Biochemist: The target is the CRISPR-associated endonuclease Cas2 from Fusobacterium.

Target sequence: MKYIISYDISNNIKRKEFSIFLISNNFIRIQKSIFLGEIKKEFLLEKTLIFNSFLNNKNDSLFICPLCCEDLYKSYFLGKTFDLDNFDSFKQFILF

Starting minibinder: GRAELLREAQRIAARIRSRDARRLARRGFRPVLERAERQGSEDAIELAIRIRIRILSFLLRRERQ

This is the structural model for those sequences.
Amino acid sequence: MKYIISYDISNNIKRKEFSIFLISNNFIRIQKSIFLGEIKKEFLLEKTLIFNSFLNNKNDSLFICPLCCEDLYKSYFLGKTFDLDNFDSFKQFILF
Amino acid sequence: GRAELLREAQRIAARIRSRDARRLARRGFRPVLERAERQGSEDAIELAIRIRIRILSFLLRRERQ
């Protein structure tokens, strides 16, 4: 299943560590704090406990949204982009 | 450096009583370590160990609450 993960993490060290954690788990950055990736639902649930290690419950938030292949295929990227080539490759990979 | 970070991670891991929590921490850490090893830099490996410490510390605190 494909997921968008969007976060608002105030601590600079935790924010950097979380981004590395996501990249290490084969998520690609599509905005400064927005990542796209594919993971089995059961593994995502397991990792949500770990996600909390990077959050301050009072100031931070994490939004995780499933994204079906059809909606991803129809999506657009406008303006400045992170990893534009990786985003296009990810869309093409998903269509296989 | 790395040796000091590794000793800290080991000390925290030893204090976690839950076998499931220790397993979860290892599964969460493995991809981070593998990426750091592919990069091969000391900075990447130290960052990976700091991430391990963060995960372990969180799980230890959660277990004690």

Structural biologist: All the structures and outcomes here are computed predictions, with no binding measurements behind them.

Biochemist: The first mutant is L47V. What does it do?

Structural biologist: Leu47, on the binder's third helix, only grazes the target's Glu17 and Ile20. The modelled interaction is essentially unchanged, so the starting design remains our baseline. Valine still brushes Ile20, while binder Arg54 stops packing against Glu17, apparently at little cost.

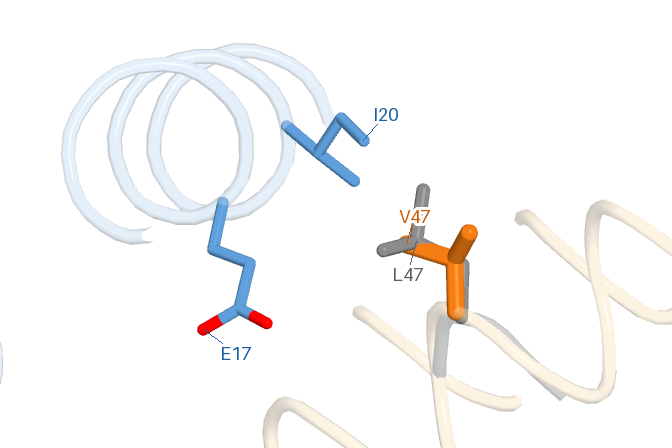
L47V beside target Glu17 and Ile20, with the old side chain gray, the new one orange and target residues blue. Here and below, any dashes link polar atoms that lie close in one sampled model; some don't hold up in repeat predictions, and the text doesn't count them.

Biochemist: What about R35K with R54M?

Structural biologist: Arg35, on helix 2, rests against target Ile23 and Ser24. Arg54, on helix 3, lies against target Lys14, Glu17, Ser53 and Phe54, forming a salt bridge with Glu17 despite Lys14's nearby positive charge. The modelled interaction gets far weaker, and the binder cannot be placed reliably. Losing the bridge may contribute, but the two swaps can't be separated.

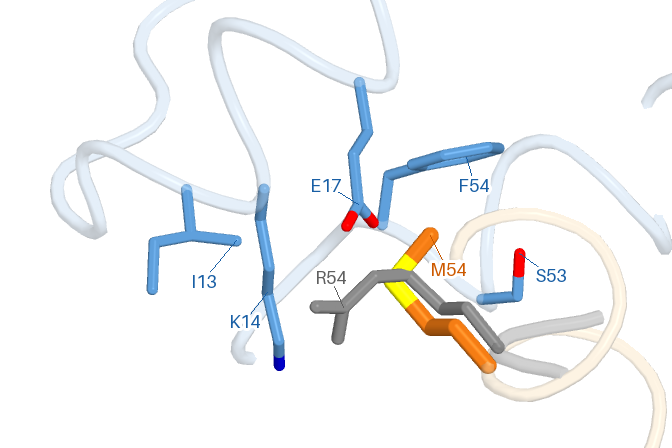
R54M laid onto the earlier design's pose, with target Ile13, Lys14, Glu17, Ser53 and Phe54.

Biochemist: And P31R?

Structural biologist: Pro31, in helix 2, sits against target Ser24 and Asn25. This swap greatly weakens the predicted interaction, leaving no trustworthy arrangement. A long, charged side chain may fit poorly where the compact ring sits.

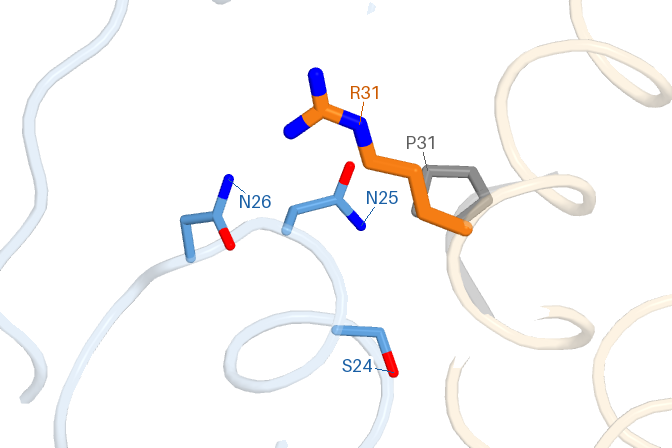
P31R near target Ser24, Asn25 and Asn26.

Biochemist: How does R54Y fare?

Structural biologist: It replaces the arginine that pairs with target Glu17, and the computed interaction is much weaker. No dependable complex emerges. Since this swap comes alone, it suggests that arginine's charge or flexible reach supplies something tyrosine cannot.

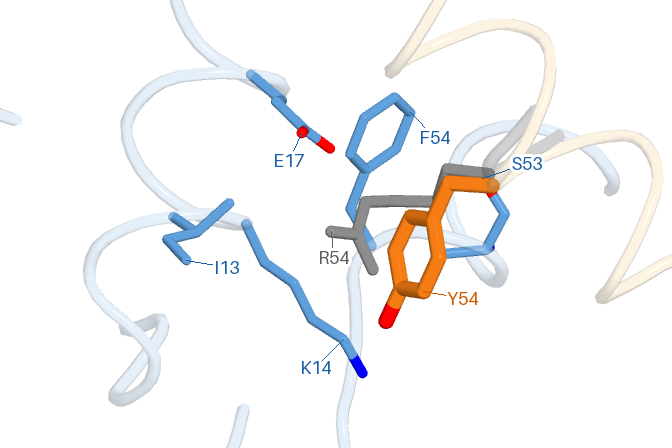
R54Y overlaid on the earlier pose, among target Ile13, Lys14, Glu17, Ser53 and Phe54.

Biochemist: Suppose G28Y is combined with R54M?

Structural biologist: Gly28, on helix 2, hardly reaches target Phe21 and Ile50, while Arg54 holds the bridge to Glu17. Modelled binding weakens sharply, with the binder's position uncertain. Tyrosine could crowd the interface, though losing the arginine might be enough.

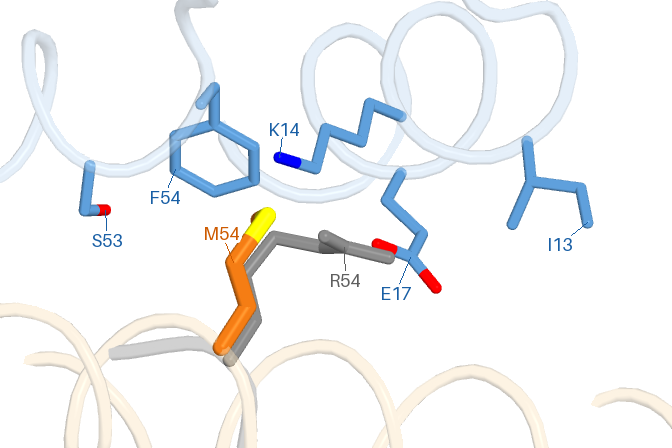
R54M with target Ile13, Lys14, Glu17, Ser53 and Phe54.

Biochemist: What happens with P31N and L47R?

Structural biologist: Pro31 meets target Ser24 and Asn25, and Leu47 skims target Glu17 and Ile20. The pair makes the modelled interaction far weaker. With no reliable structure to inspect, I can't assign that to either swap.

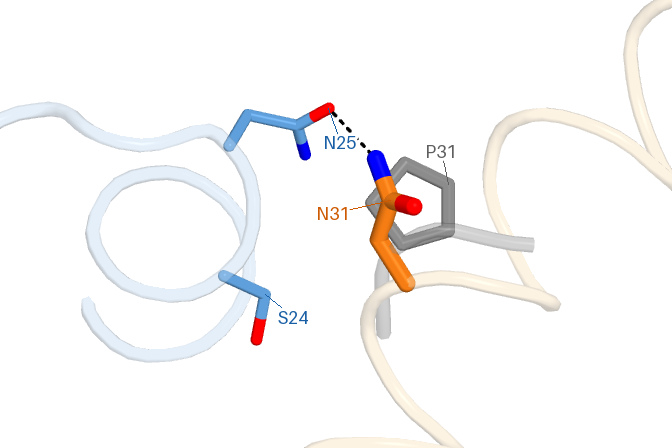
P31N beside target Ser24 and Asn25.

Biochemist: And R27G together with F58L?

Structural biologist: Arg27, on helix 2, forms a salt bridge with target Glu46. Phe58, on helix 3, leans on target Asn52 and Ser53. Predicted binding is much weaker, and the placement is unresolved. Glycine removes the charge and may loosen the helix, while leucine gives up a flat aromatic face. Either could matter.

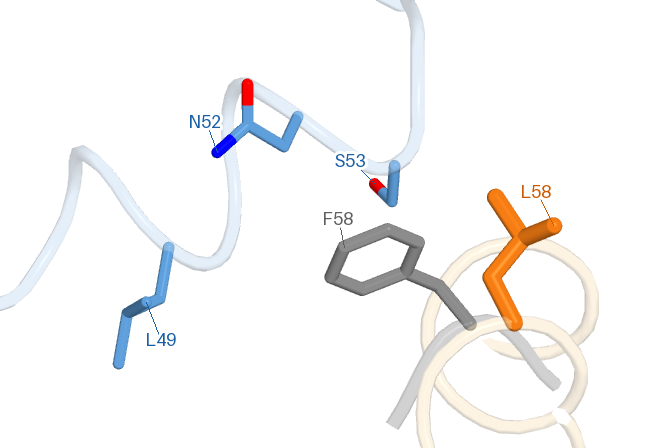
F58L superimposed on the earlier pose, near target Leu49, Asn52 and Ser53.

Biochemist: What does F58W do?

Structural biologist: It enlarges the ring lying against target Asn52 and Ser53. The modelled interaction weakens greatly. Tryptophan keeps both neighbors and adds target Leu49, but the binder shifts, so accommodating the bulk probably compromises the overall fit.

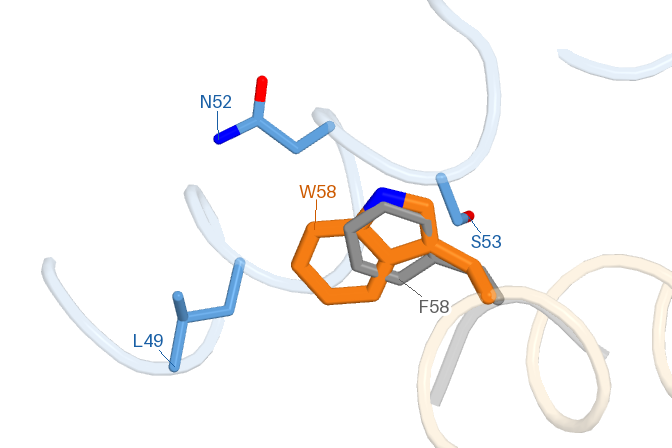
F58W with target Leu49, Asn52 and Ser53.

Biochemist: How about L47A?

Structural biologist: This is the leucine that lightly touches target Glu17 and Ile20. The modelled interaction gets stronger, and this mutant becomes the baseline. Ala47 has no lasting target contact, but binder Ile51 now reaches target Phe54. Alanine may let the helix settle better, being smaller and more helix-friendly than valine, which makes little difference here.

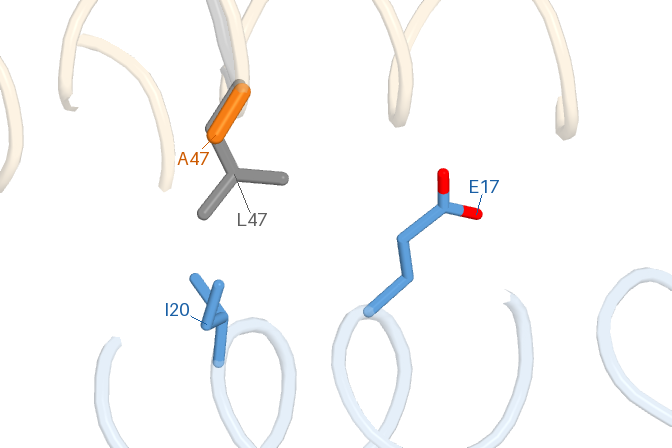
L47A near target Glu17 and Ile20.

Biochemist: What comes of I51R?

Structural biologist: Ile51, on helix 3, nestles against target Glu17, Ile20 and Phe54. With arginine, the computed interaction is far weaker and no credible placement remains. Although Glu17 offers an opposite charge, the spot is probably too hydrophobic or cramped.

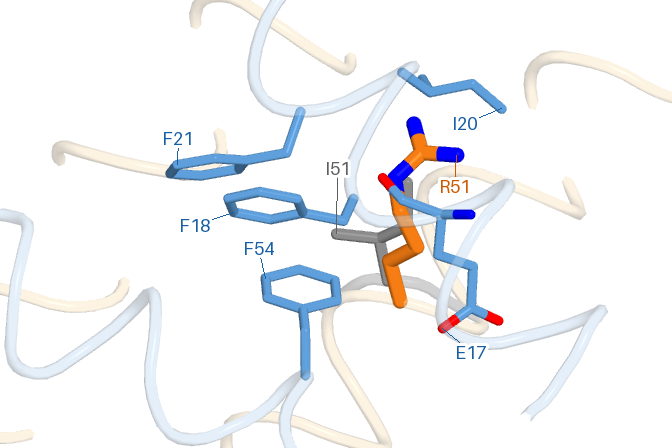
I51R laid onto the earlier pose, with target Glu17, Phe18, Ile20, Phe21 and Phe54.

Biochemist: And I55V plus L59M?

Structural biologist: Both sit on helix 3, Ile55 against target Ile50 and Leu59 against target Leu49. The result is a much weaker modelled interaction. Val55 contacts target Ile50 and Phe54, while Met59 leaves Leu49 and only brushes Ile50. Looser hydrophobic packing is plausible, though neither swap is isolated and the contacts hardly explain so large a loss.

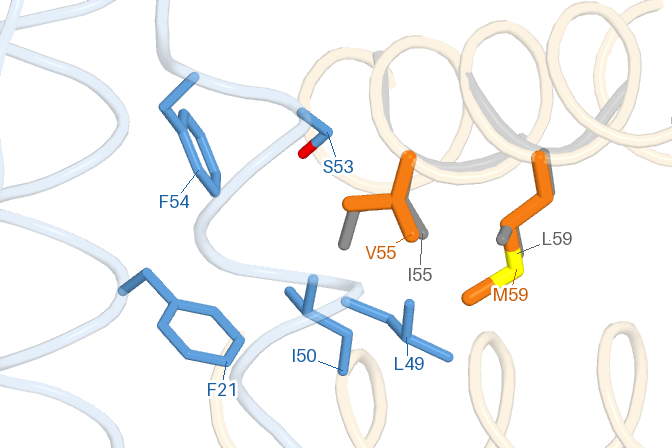
I55V and L59M among target Phe21, Leu49, Ile50, Ser53 and Phe54.

Biochemist: What about I51D?

Structural biologist: The isoleucine again starts against target Glu17, Ile20 and Phe54. Predicted binding weakens drastically, without a dependable complex. Aspartate probably sacrifices hydrophobic packing while bringing a negative charge toward Glu17.

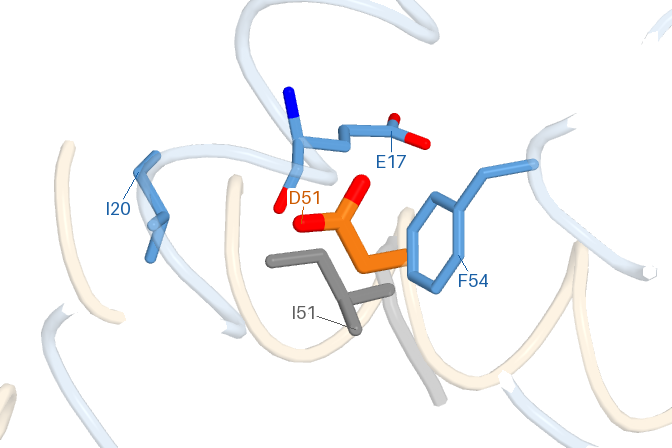
I51D overlaid on the earlier pose, beside target Glu17, Ile20 and Phe54.

Biochemist: And I51L?

Structural biologist: This exchanges the isoleucine touching those same three target residues for its isomer. Here too the modelled interaction gets far weaker, and the binder's position is unclear. Leucine preserves size and hydrophobicity, so the three swaps together suggest that isoleucine's particular shape matters.

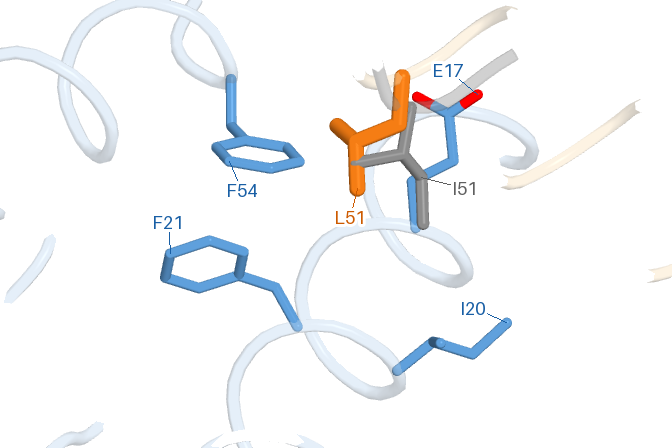
I51L with target Glu17, Ile20, Phe21 and Phe54.

Biochemist: How does G28A fare?

Structural biologist: Gly28 makes only glancing contact with target Phe21 and Ile50. Alanine strengthens the modelled interaction and joins L47A in the baseline. It packs against both residues, so its methyl group probably fills a small hydrophobic gap, and it may steady the helix too. The earlier tyrosine could be too large, but its accompanying swap leaves that open.

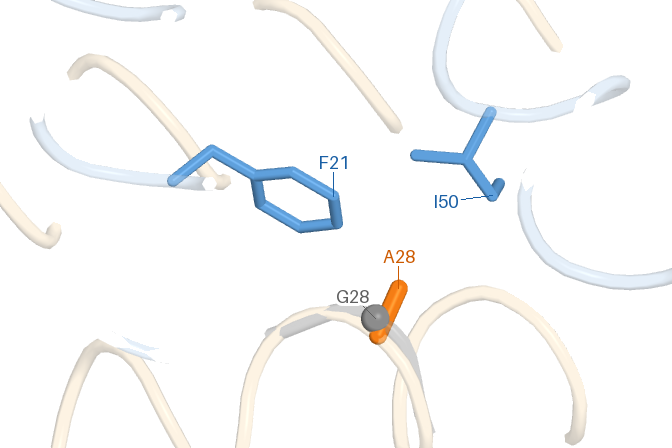
G28A beside target Phe21 and Ile50.

Biochemist: What happens with V32P?

Structural biologist: Val32, on helix 2, rests on target Phe21 and Ser24. The computed interaction gets weaker. Proline retains both contacts and binder Pro31 picks up target Asn25, but binder Leu24 loses target Leu49. A second consecutive proline may distort the helix.

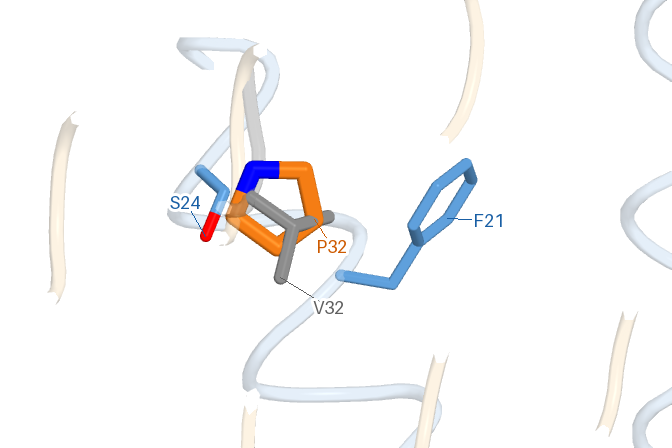
V32P near target Phe21 and Ser24.

Biochemist: And P31F?

Structural biologist: In this baseline, Pro31 lies against target Ser24. Phenylalanine leaves the modelled interaction far weaker, with no reliable arrangement. As with arginine, extra bulk or the loss of proline's backbone geometry may be responsible.

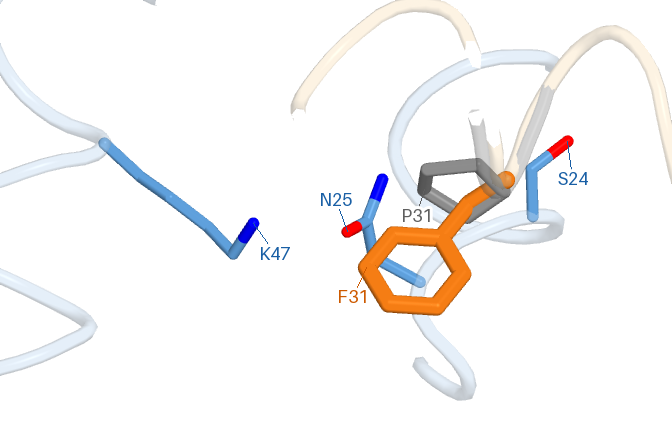
P31F with target Ser24, Asn25 and Lys47.

Biochemist: What do L6M and R52Y do together?

Structural biologist: Neither Leu6, on helix 1, nor Arg52, on helix 3, consistently touches the target. The modelled interaction comes out stronger, so both swaps enter the baseline. Met6 and Tyr52 also lack persistent target contacts, leaving the gain unexplained. An effect on the binder's own fold is possible, from either or both.

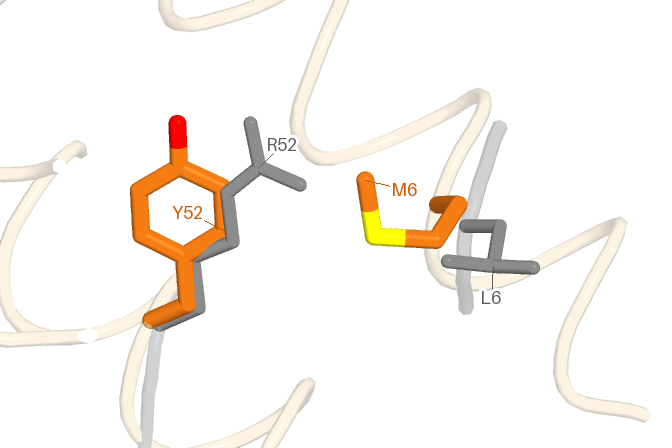
L6M and R52Y, with no target residue close enough to draw.

Biochemist: How about P31R with V32L?

Structural biologist: Pro31 now just skims target Ser24 and Asn25, while Val32 contacts target Phe21 and Ser24. Predicted binding gets weaker, so the baseline stands. Leu32 adds target Ile20, but Arg31 approaches the positive charge of target Lys47, and binder Ala28 loses its packing against target Ile50. Repulsion or crowding could contribute, though I can't divide the effect between the swaps.

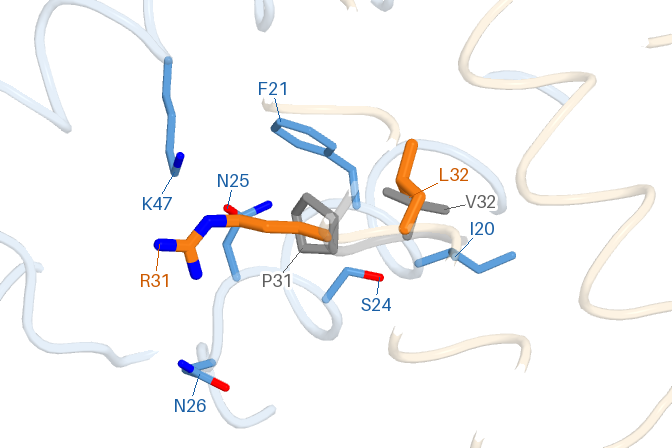
V32L and P31R among target Ile20, Phe21, Ser24, Asn25, Asn26 and Lys47.

Biochemist: Which design is best overall?

Structural biologist: The one carrying L6M, G28A, L47A and R52Y. Its modelled interaction is far stronger than the starting design's, and its interface is predicted with confidence.

Final sequence: GRAELMREAQRIAARIRSRDARRLARRAFRPVLERAERQGSEDAIEAAIRIYIRILSFLLRRERQ

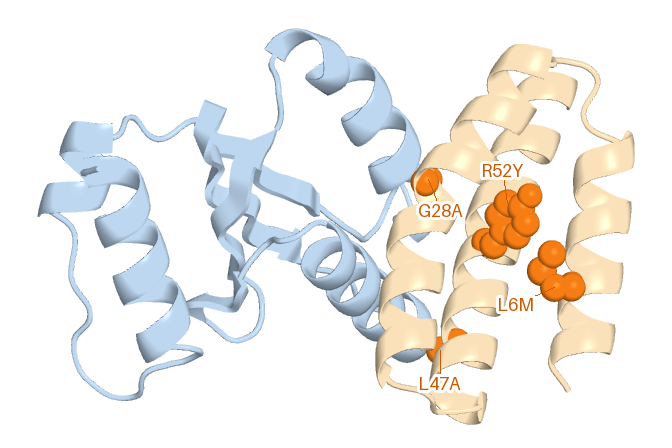
The whole final complex, with the target pale blue, the binder pale orange and side chains that differ from the start as orange spheres.

Biochemist: So what does this target want from a binder?

Structural biologist: The predictions favor two helices fitted closely over a hydrophobic patch, flanked by salt bridges from binder Arg27 to target Glu46 and from binder Arg54 to target Glu17. The case for Arg54 is firmer, because replacing it alone greatly weakens modelled binding.

On helix 2, they favor a small alanine at 28 against target Phe21 and Ile50, proline at 31, and valine at 32 against target Phe21 and Ser24. Binder Leu24 adds packing against target Glu46 and Ile50, as binder Arg35 does against target Ile23 and Ser24.

On helix 3, they favor isoleucine at 51 against target Glu17, Ile20 and Phe54, with a small alanine nearby at 47, and phenylalanine at 58 against target Leu49, Asn52 and Ser53. Binder Ile55 covers target Ile50, while binder Leu59 and Arg62 meet Leu49. Away from the interface, Met6 and Tyr52 are favored as a pair.

The predictions argue against charge or altered branching at binder position 51, bulky replacements at 31, proline at 32, tryptophan at 58 and giving up Arg54. Fit appears to count for more than added contact, since a larger side chain can reach a new target residue while the modelled interaction gets weaker.